User: What chemical problem does this site pose for a binder?

Reply: The target is a winged helix-turn-helix transcriptional regulator from Actinoplanes, possibly just one domain of it. The site mixes a nonpolar patch of phenylalanine and prolines with many arginines, so a binder has to cover greasy surface while accommodating positive charge. All structures and binding changes discussed here are computed, not measured in a lab.

User: Here is the target: MHDVRVVTEPPTRAIAAISGRWVLQILWVVLHSGGMRFTEIQRRIPGISPPMLSGRLRRLEEDGLLTRVQHAGAPPRVEYSPTPLAEQLRPLLDELGRWSRDHFDPPPGG

And the starting design, a 93-residue minibinder: PTEFLKERRKALEMFRDVLKELFEKYGVEGKFEEIYNKLYNSEEDVAIPHFKANGKTVIVVLMLLDGEWQLGMDVDEEDRVFVLKDDGEIVEK

A model of the two together, with the target as the first chain:
Amino acid sequence: MHDVRVVTEPPTRAIAAISGRWVLQILWVVLHSGGMRFTEIQRRIPGISPPMLSGRLRRLEEDGLLTRVQHAGAPPRVEYSPTPLAEQLRPLLDELGRWSRDHFDPPPGG
Amino acid sequence: PTEFLKERRKALEMFRDVLKELFEKYGVEGKFEEIYNKLYNSEEDVAIPHFKANGKTVIVVLMLLDGEWQLGMDVDEEDRVFVLKDDGEIVEK
């Protein structure tokens, strides 16, 4: 018998990294806009609270999917940018976007 | 301090009692002065201290969004957000 665990077992570590509430929305916004400030990210994700966004950004940074960059200024400007690891997720997110359009907002019949 | 940071400190002073009541509600009042001082002294455009206390993970955010100062607190994913209105009233969002 083929080892079913190796072939059919869900990629639990990858799922855990991207399945938290708001995580995919945050990745979407940052990947499609580049470096973004905290308030810019929040504005693009209706319903996320500031403390929830902060916790998710911290987790994404710890998981190596975002990097936090502080730019000089008064006040200093902090931006969140995707890492190369997160950029590897872009094709998956693009496919999710297409699937979502096809399912929830399909083009007119053909 | 910049004019932005001076205005944030004024907003923080307006939020002080609400924040203190939240810390008491969640049993983390022993951290109040430390976190208040971190909010007061932050030089970033969004002040976001976080800490663990009594088995709880707590995040506090003070920020300016669309011209209004907001204070947010998350305790173990329970969120409370308050807005300082132009007339000085604090309303929960």
């Amino acid at each position: 018998m083929h080892d079913v665990r190796v072939v059919t077992e869900p990629p639990t570590r990858a799922i855990a990294a991207i399945s938290g509430r708001w995580v995919l929305q945050i990745l979407w916004v940052v990947l499609h806009s580049g470096g973004m400030r905290f308030t810019e990210i929040q504005r693009r994700i209706p319903g996320i609270s500031p403390p929830m966004l902060s916790g998710r950004l911290r987790r994404l940074e710890e998981d190596g999917l975002l990097t936090r960059v502080q730019h000089a200024g008064a006040p200093p400007r902090v931006e969140y940018s995707p890492t190369p690891l997160a950029e590897q997720l872009r094709p998956l997110l693009d496919e999710l976007g297409r699937w979502s359009r096809d399912h929830f907002d399909p083009p007119p019949g053909g | 301090p910049t004019e932005f940071l001076k205005e944030r400190r004024k907003a923080l002073e307006m939020f002080r009692d609400v924040l203190k009541e939240l810390f008491e509600k969640y049993g983390v009042e022993g951290k109040f002065e430390e976190i208040y001082n971190k909010l007061y002294n932050s030089e970033e455009d969004v002040a976001i201290p976080h800490f663990k206390a009594n088995g709880k993970t707590v995040i506090v955010v003070l920020m300016l969004l669309d011209g209004e100062w907001q204070l947010g607190m998350d305790v173990d994913e329970e969120d409370r957000v308050f807005v300082l209105k132009d007339d000085g009233e604090i309303v929960e969002k």

How do they meet?

Reply: The binder's strands lay Val46, Ile48, Ile59, Val61 and Met63 over the patch formed by target Phe38, Pro50 and Pro51. Binder Glu44, Asp45, Asp66 and Glu77 form salt bridges with target Arg68, Arg37, Arg43 and Arg56, respectively.

User: Every substitution is on the binder, and each trial is compared with the best design so far. What does Val61→Leu do?

Reply: Val61, in strand 2, rests on target Phe38, Pro50 and Pro51. The substitution is predicted to weaken binding, and no reliable pose emerges. Leucine may be too long for this spot, and it favors strands less than valine does. Valine stays.

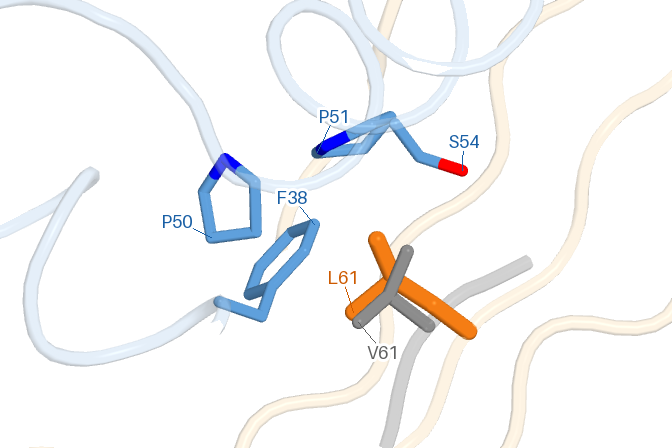
Val61→Leu beside target Phe38, Pro50, Pro51 and Ser54, with the old side chain gray, the new one orange and target residues blue. Each close-up shows one of several predicted models, with close polar atoms joined by dashes; the description keeps to bonds found in a majority of the models.

User: What about His50→Lys, Gly72→Ile and Glu77→Asp together?

Reply: His50, in strand 1, hydrogen-bonds to and lies against target Arg58. Gly72, in strand 3, grazes target Pro51, and Glu77 reaches Arg56 from a loop. The set is predicted to weaken binding and is dropped. Placement becomes uncertain. Lysine could repel Arg58, but no single substitution can be blamed.

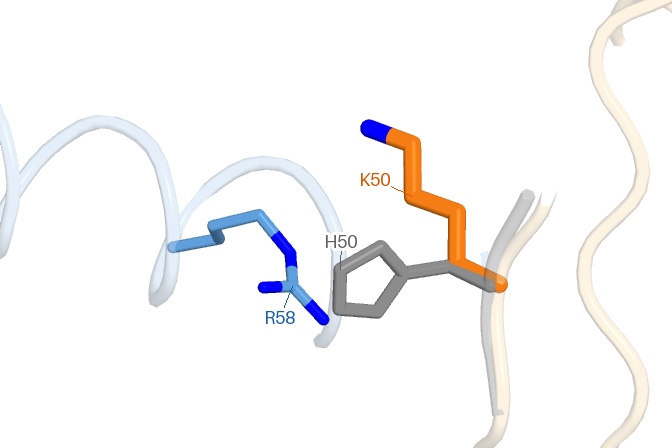
His50→Lys with target Arg58.

User: And Val28→Ile, Met73→Ala and Asp74→Asn?

Reply: Val28, in helix 2, has no lasting target contact. In strand 3, Met73 brushes target Pro51 and Asp74 packs against it. Predicted binding is about the same, so none is kept. The contacts persist, suggesting that this packing does not need the charge at 74.

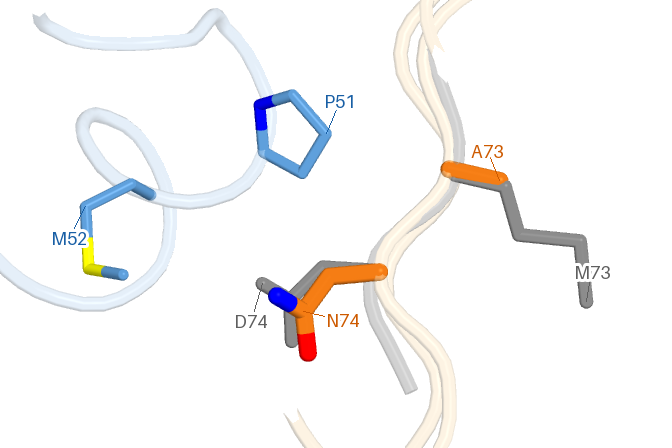
Asp74→Asn and Met73→Ala near target Pro51 and Met52.

User: How do Gly72→Leu, Asp74→Trp and Glu77→Tyr fare?

Reply: Gly72 and Asp74 lie by target Pro51, and Glu77 pairs with Arg56. This combination is predicted to weaken binding greatly and is discarded. The binder has no dependable position, perhaps because the added bulk crowds the target's helix.

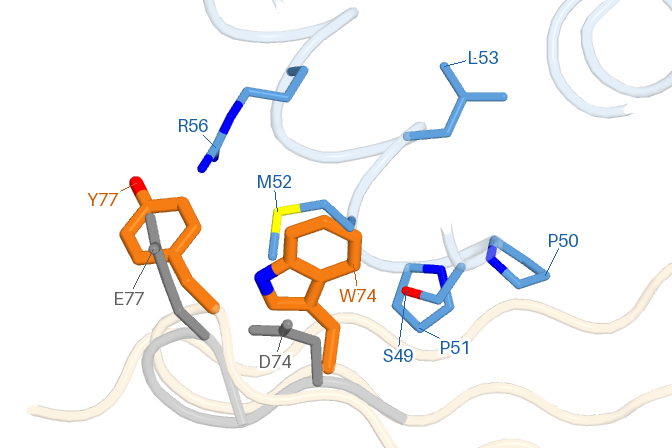
Asp74→Trp and Glu77→Tyr, overlaid on the earlier pose, near target Pro51, Met52 and Arg56.

User: What happens with Glu44→Pro, Asp45→Asn and Met73→Phe?

Reply: In a loop, Glu44 pairs with target Arg68 and touches Val78. Asp45 pairs with target Arg37, leans on Pro75 and makes a backbone hydrogen bond with Pro76. Met73 skims Pro51. A large weakening of binding is predicted, so the starting design stands. The pose is unresolved; removing both acids and stiffening the loop with proline are plausible causes.

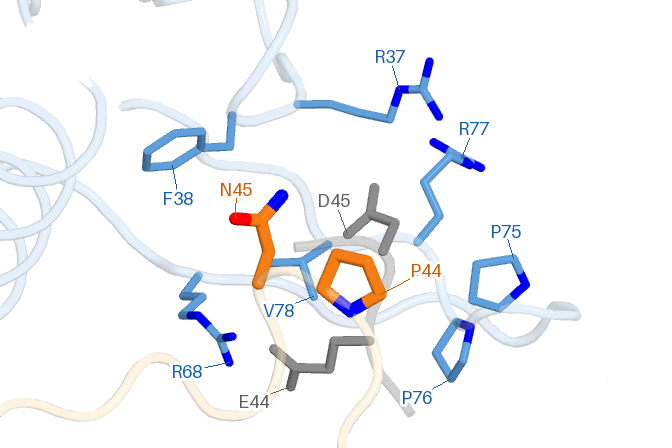
Asp45→Asn and Glu44→Pro, superimposed on the earlier pose, near target Arg37, Arg68, Pro76 and Val78.

User: And Glu77→Val alone?

Reply: Glu77 makes the salt bridge to target Arg56. Valine is predicted to weaken binding and is not kept. No trustworthy pose shows why, though a branched, nonpolar side chain may suit this loop poorly.

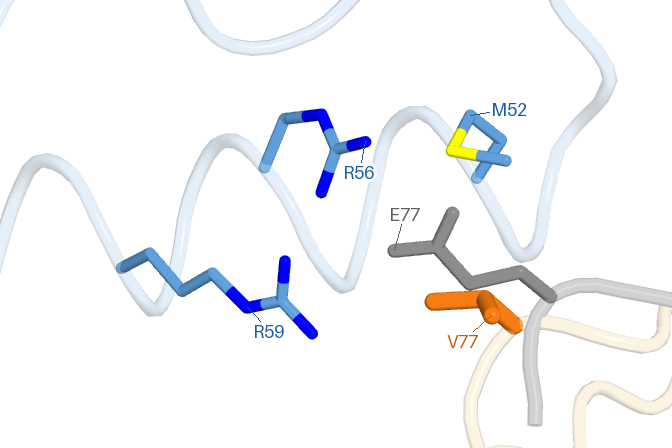
Glu77→Val near target Met52, Arg56 and Arg59.

User: What does Leu5→Ile do?

Reply: Leu5, in helix 1, only just reaches target Pro75. Predicted binding hardly changes, and leucine stays. Isoleucine makes the same glancing contact, so shape probably matters little here.

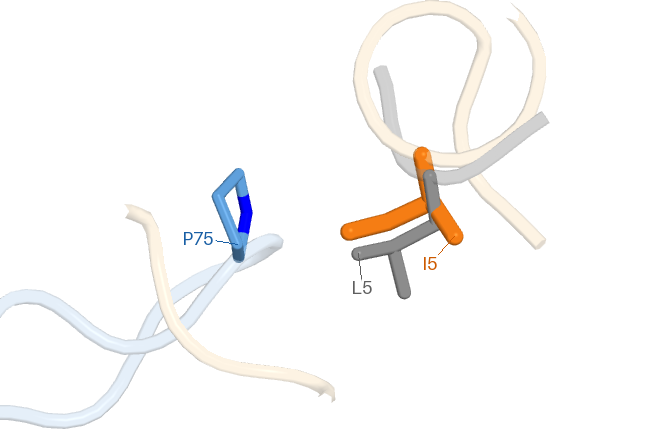
Leu5→Ile with target Pro75.

User: What about Ile48→Val?

Reply: Ile48, in strand 1, sits against target Phe38 and Ser54. The substitution is predicted to leave binding much as it is, and is not adopted. The shorter valine loses Phe38 and only grazes Ser54; neighboring side chains may cover the patch well enough.

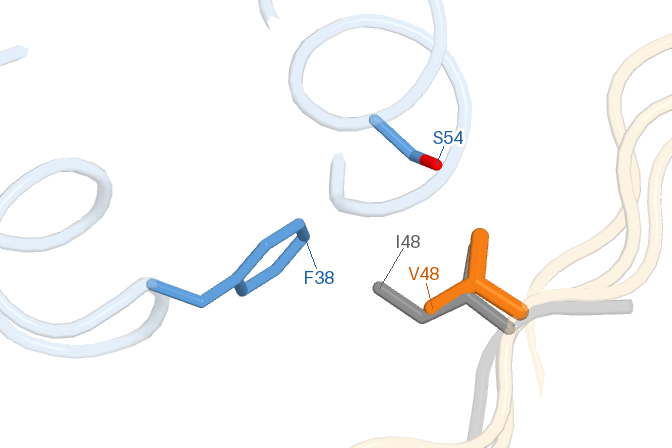
Ile48→Val beside target Phe38 and Ser54.

User: And Met63→Leu?

Reply: Met63, in strand 2, covers target Phe38, Thr39 and Pro50. Leucine is predicted to strengthen binding, making this the best design so far. Leu63 keeps Phe38 and Pro50, binder Leu65 takes over Thr39, and binder Val61 loses Phe38. A compact, less flexible side chain may settle more readily on the patch.

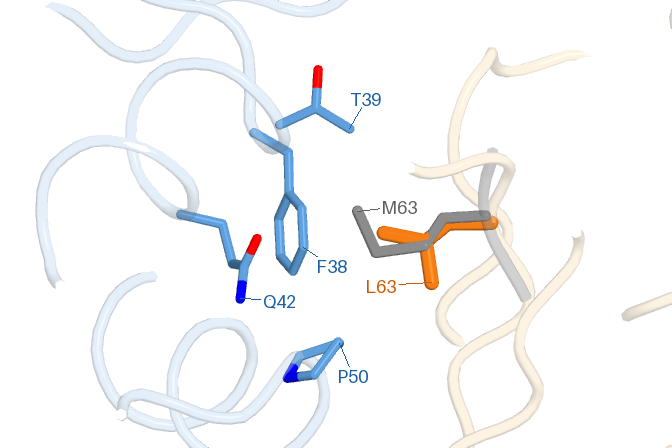
Met63→Leu among target Phe38, Thr39, Gln42 and Pro50.

User: What comes of Glu44→Asn, Leu63→Arg and Glu77→Tyr?

Reply: The glutamates pair with target Arg68 and Arg56, while Leu63 lies on Phe38 and Pro50. Together the substitutions are predicted to weaken binding sharply, and they are dropped. No convincing arrangement appears. Putting a charge on the nonpolar patch while removing acids near arginines could explain it, but the effects cannot be separated.

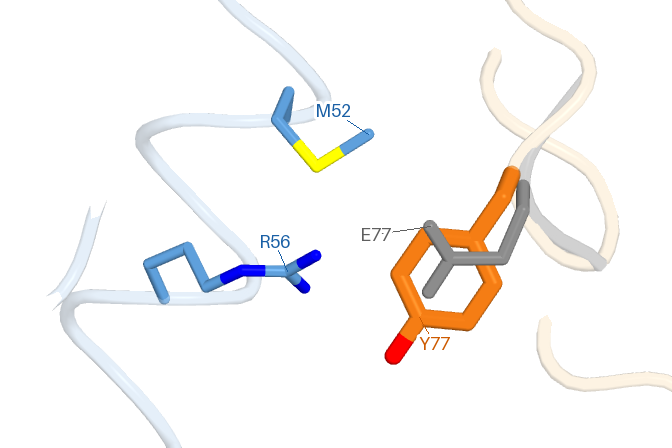
Glu77→Tyr, placed on the earlier pose, near target Met52 and Arg56.

User: And Leu5→Gln?

Reply: In the best design so far, Leu5 has no persistent target contact. Predicted binding stays level, so the variant is set aside. Gln5 makes no steady contact either, and binder Thr2 loses its hold on target Ala74, apparently at little cost.

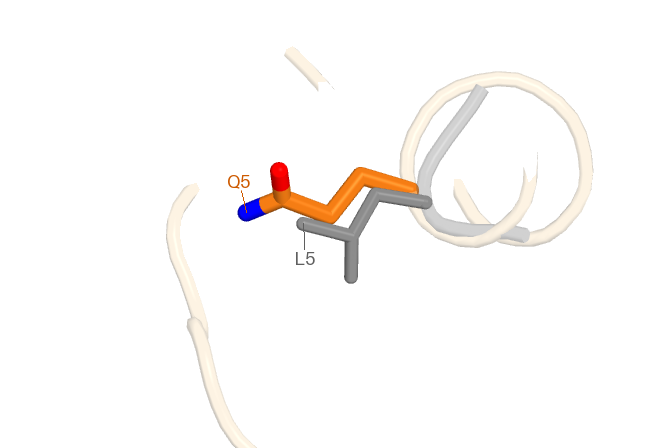
Leu5→Gln, with no target residue close enough to draw.

User: What about Leu5→Gln with Pro49→Val and Arg80→His?

Reply: None of these, including Pro49 in strand 1 and Arg80 in strand 4, steadily touches the target. The trio is predicted to strengthen binding greatly, and all three carry forward in the best design so far. The new residues also lack steady contacts, and binder Thr2 again leaves target Ala74, but binder His50 now hydrogen-bonds to and packs against target Ser54.

Since Leu5→Gln alone changes little, the gain probably involves one or both of the others. Valine restores a backbone NH that proline lacks, which might regularize the strand beside His50, but no trial isolates it.

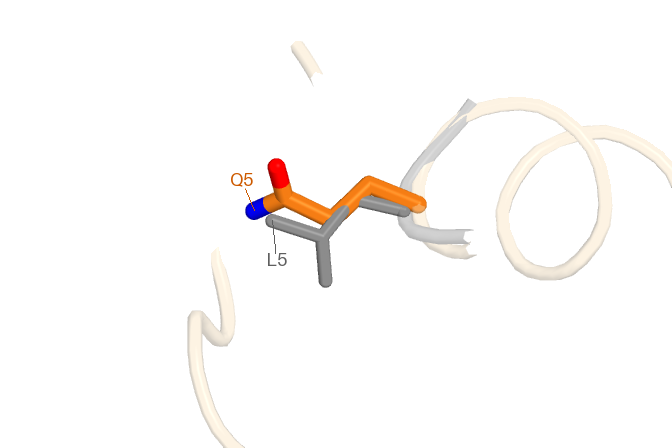
Leu5→Gln, shown without target residues because none is near enough.

User: How do His50→Ala, Leu63→Phe and Asp74→Glu fare?

Reply: His50 hydrogen-bonds to target Ser54 and Arg58, Leu63 contacts Phe38 and Pro50, and Asp74 meets Pro51. Binding is predicted to weaken substantially, so none is retained. Ala50 still touches Arg58 but loses the hydrogen bonds. Phe63 adds target Thr39 and Glu74 adds Met52, while binder Ile48 leaves Phe38 and binder Leu65 leaves Arg43. The missing hydrogen bonds or disturbed packing could be responsible.

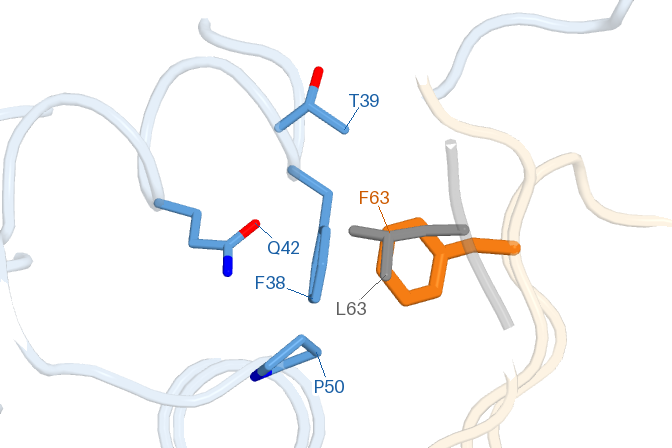
Leu63→Phe among target Phe38, Thr39, Gln42 and Pro50.

User: What does Met73→Asp do?

Reply: Met73 lightly touches target Pro51. Aspartate is predicted to weaken binding and is rejected. It touches Pro51 just as lightly, so contacts do not explain the loss; a charged residue that disfavors strands may unsettle the binder itself.

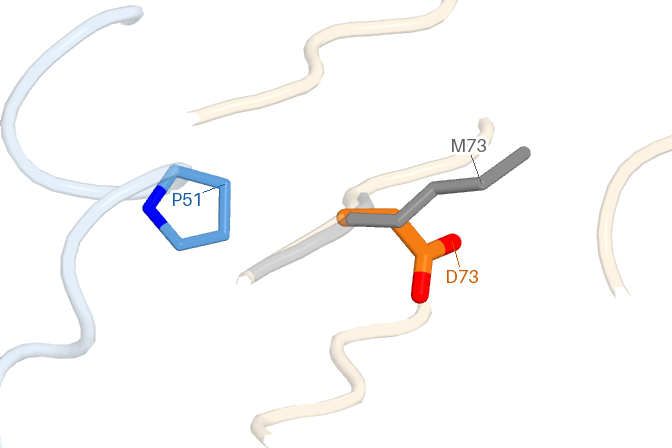
Met73→Asp with target Pro51.

User: And Met73→Phe?

Reply: This replaces the same methionine at the edge of target Pro51. No appreciable change in binding is predicted, and methionine remains. Phe73 also just brushes Pro51. Along with the earlier alanine variant, this suggests that nonpolar residues of various sizes are tolerated.

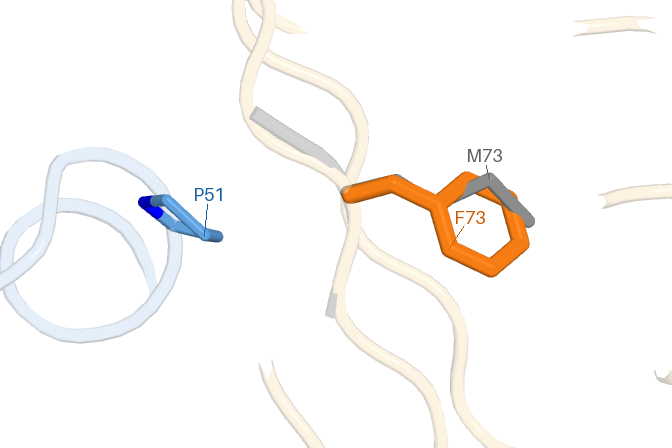
Met73→Phe with target Pro51.

User: What about Glu77→Arg?

Reply: Glu77 still pairs with target Arg56. Reversing its charge leaves predicted binding roughly unchanged, and glutamate stays. Arg77 has no steady target contact, so the salt bridge seems dispensable in this design. Valine's penalty may reflect its shape or greasiness, although it comes from a different background.

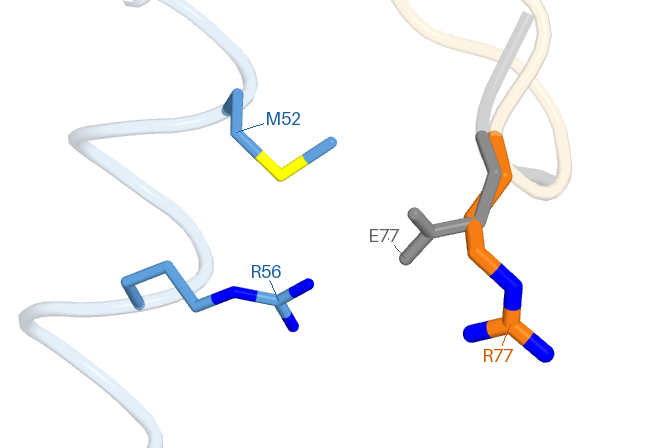
Glu77→Arg near target Met52 and Arg56.

User: And Asp45→Leu, His50→Phe and Val81→Tyr?

Reply: Asp45 now only skims target Arg37 and the stretch from Pro75 to Val78. His50 hydrogen-bonds to target Ser54 and Arg58, and Val81, in strand 4, grazes Ser49 and Pro50. The set is predicted to weaken binding severely and is dropped. The complex has no well-defined pose. Phenylalanine cannot make histidine's hydrogen bonds, but the other substitutions may contribute too.

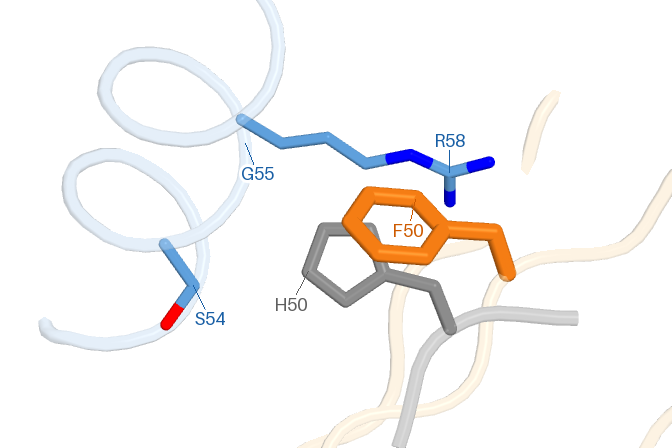
His50→Phe near target Ser54, Gly55 and Arg58.

User: Which design is best overall?

Reply: The one carrying Leu5→Gln, Pro49→Val, Met63→Leu and Arg80→His. It is predicted to bind far more strongly than the start, with a confidently modelled interface.

Its sequence is: PTEFQKERRKALEMFRDVLKELFEKYGVEGKFEEIYNKLYNSEEDVAIVHFKANGKTVIVVLLLLDGEWQLGMDVDEEDHVFVLKDDGEIVEK

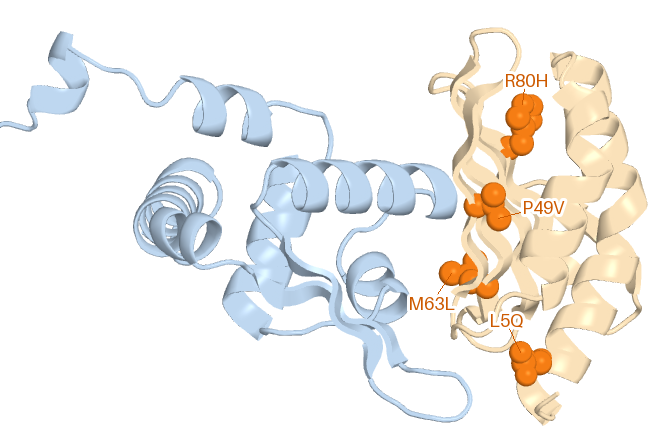
The whole final complex, with the target pale blue, the binder pale orange and side chains that differ from the start as orange spheres.

User: So what does this target want from a binder?

Reply: The predictions favor an aliphatic strand surface over target Phe38, Pro50 and Pro51, supplied by binder Val46, Ile48, Ile59, Val61 and Leu63, with Leu65 against target Thr39 and Arg43. Fit matters: valine is preferred to leucine at 61, and leucine to methionine at 63, while 48 tolerates valine. Binder Phe4 covers target Pro75, and Asp74 adds packing on Pro51.

They also favor histidine at 50, hydrogen-bonding to target Ser54 and Arg58, though its replacements all come with other substitutions. Val49 and His80 are worth keeping together despite lacking steady contacts. Around the rim, binder Glu44, Asp66 and Glu77 pair with target Arg68, Arg43 and Arg56, and Asp79 hydrogen-bonds to target Ser49, but the bridge from 77 appears optional.

The predictions argue against leucine at 61, aspartate at 73 and valine at 77. Less certainly, because the evidence comes from combined substitutions, they disfavor bulk at 72 and 74, arginine or phenylalanine at 63, and removing the acids at 44 and 45.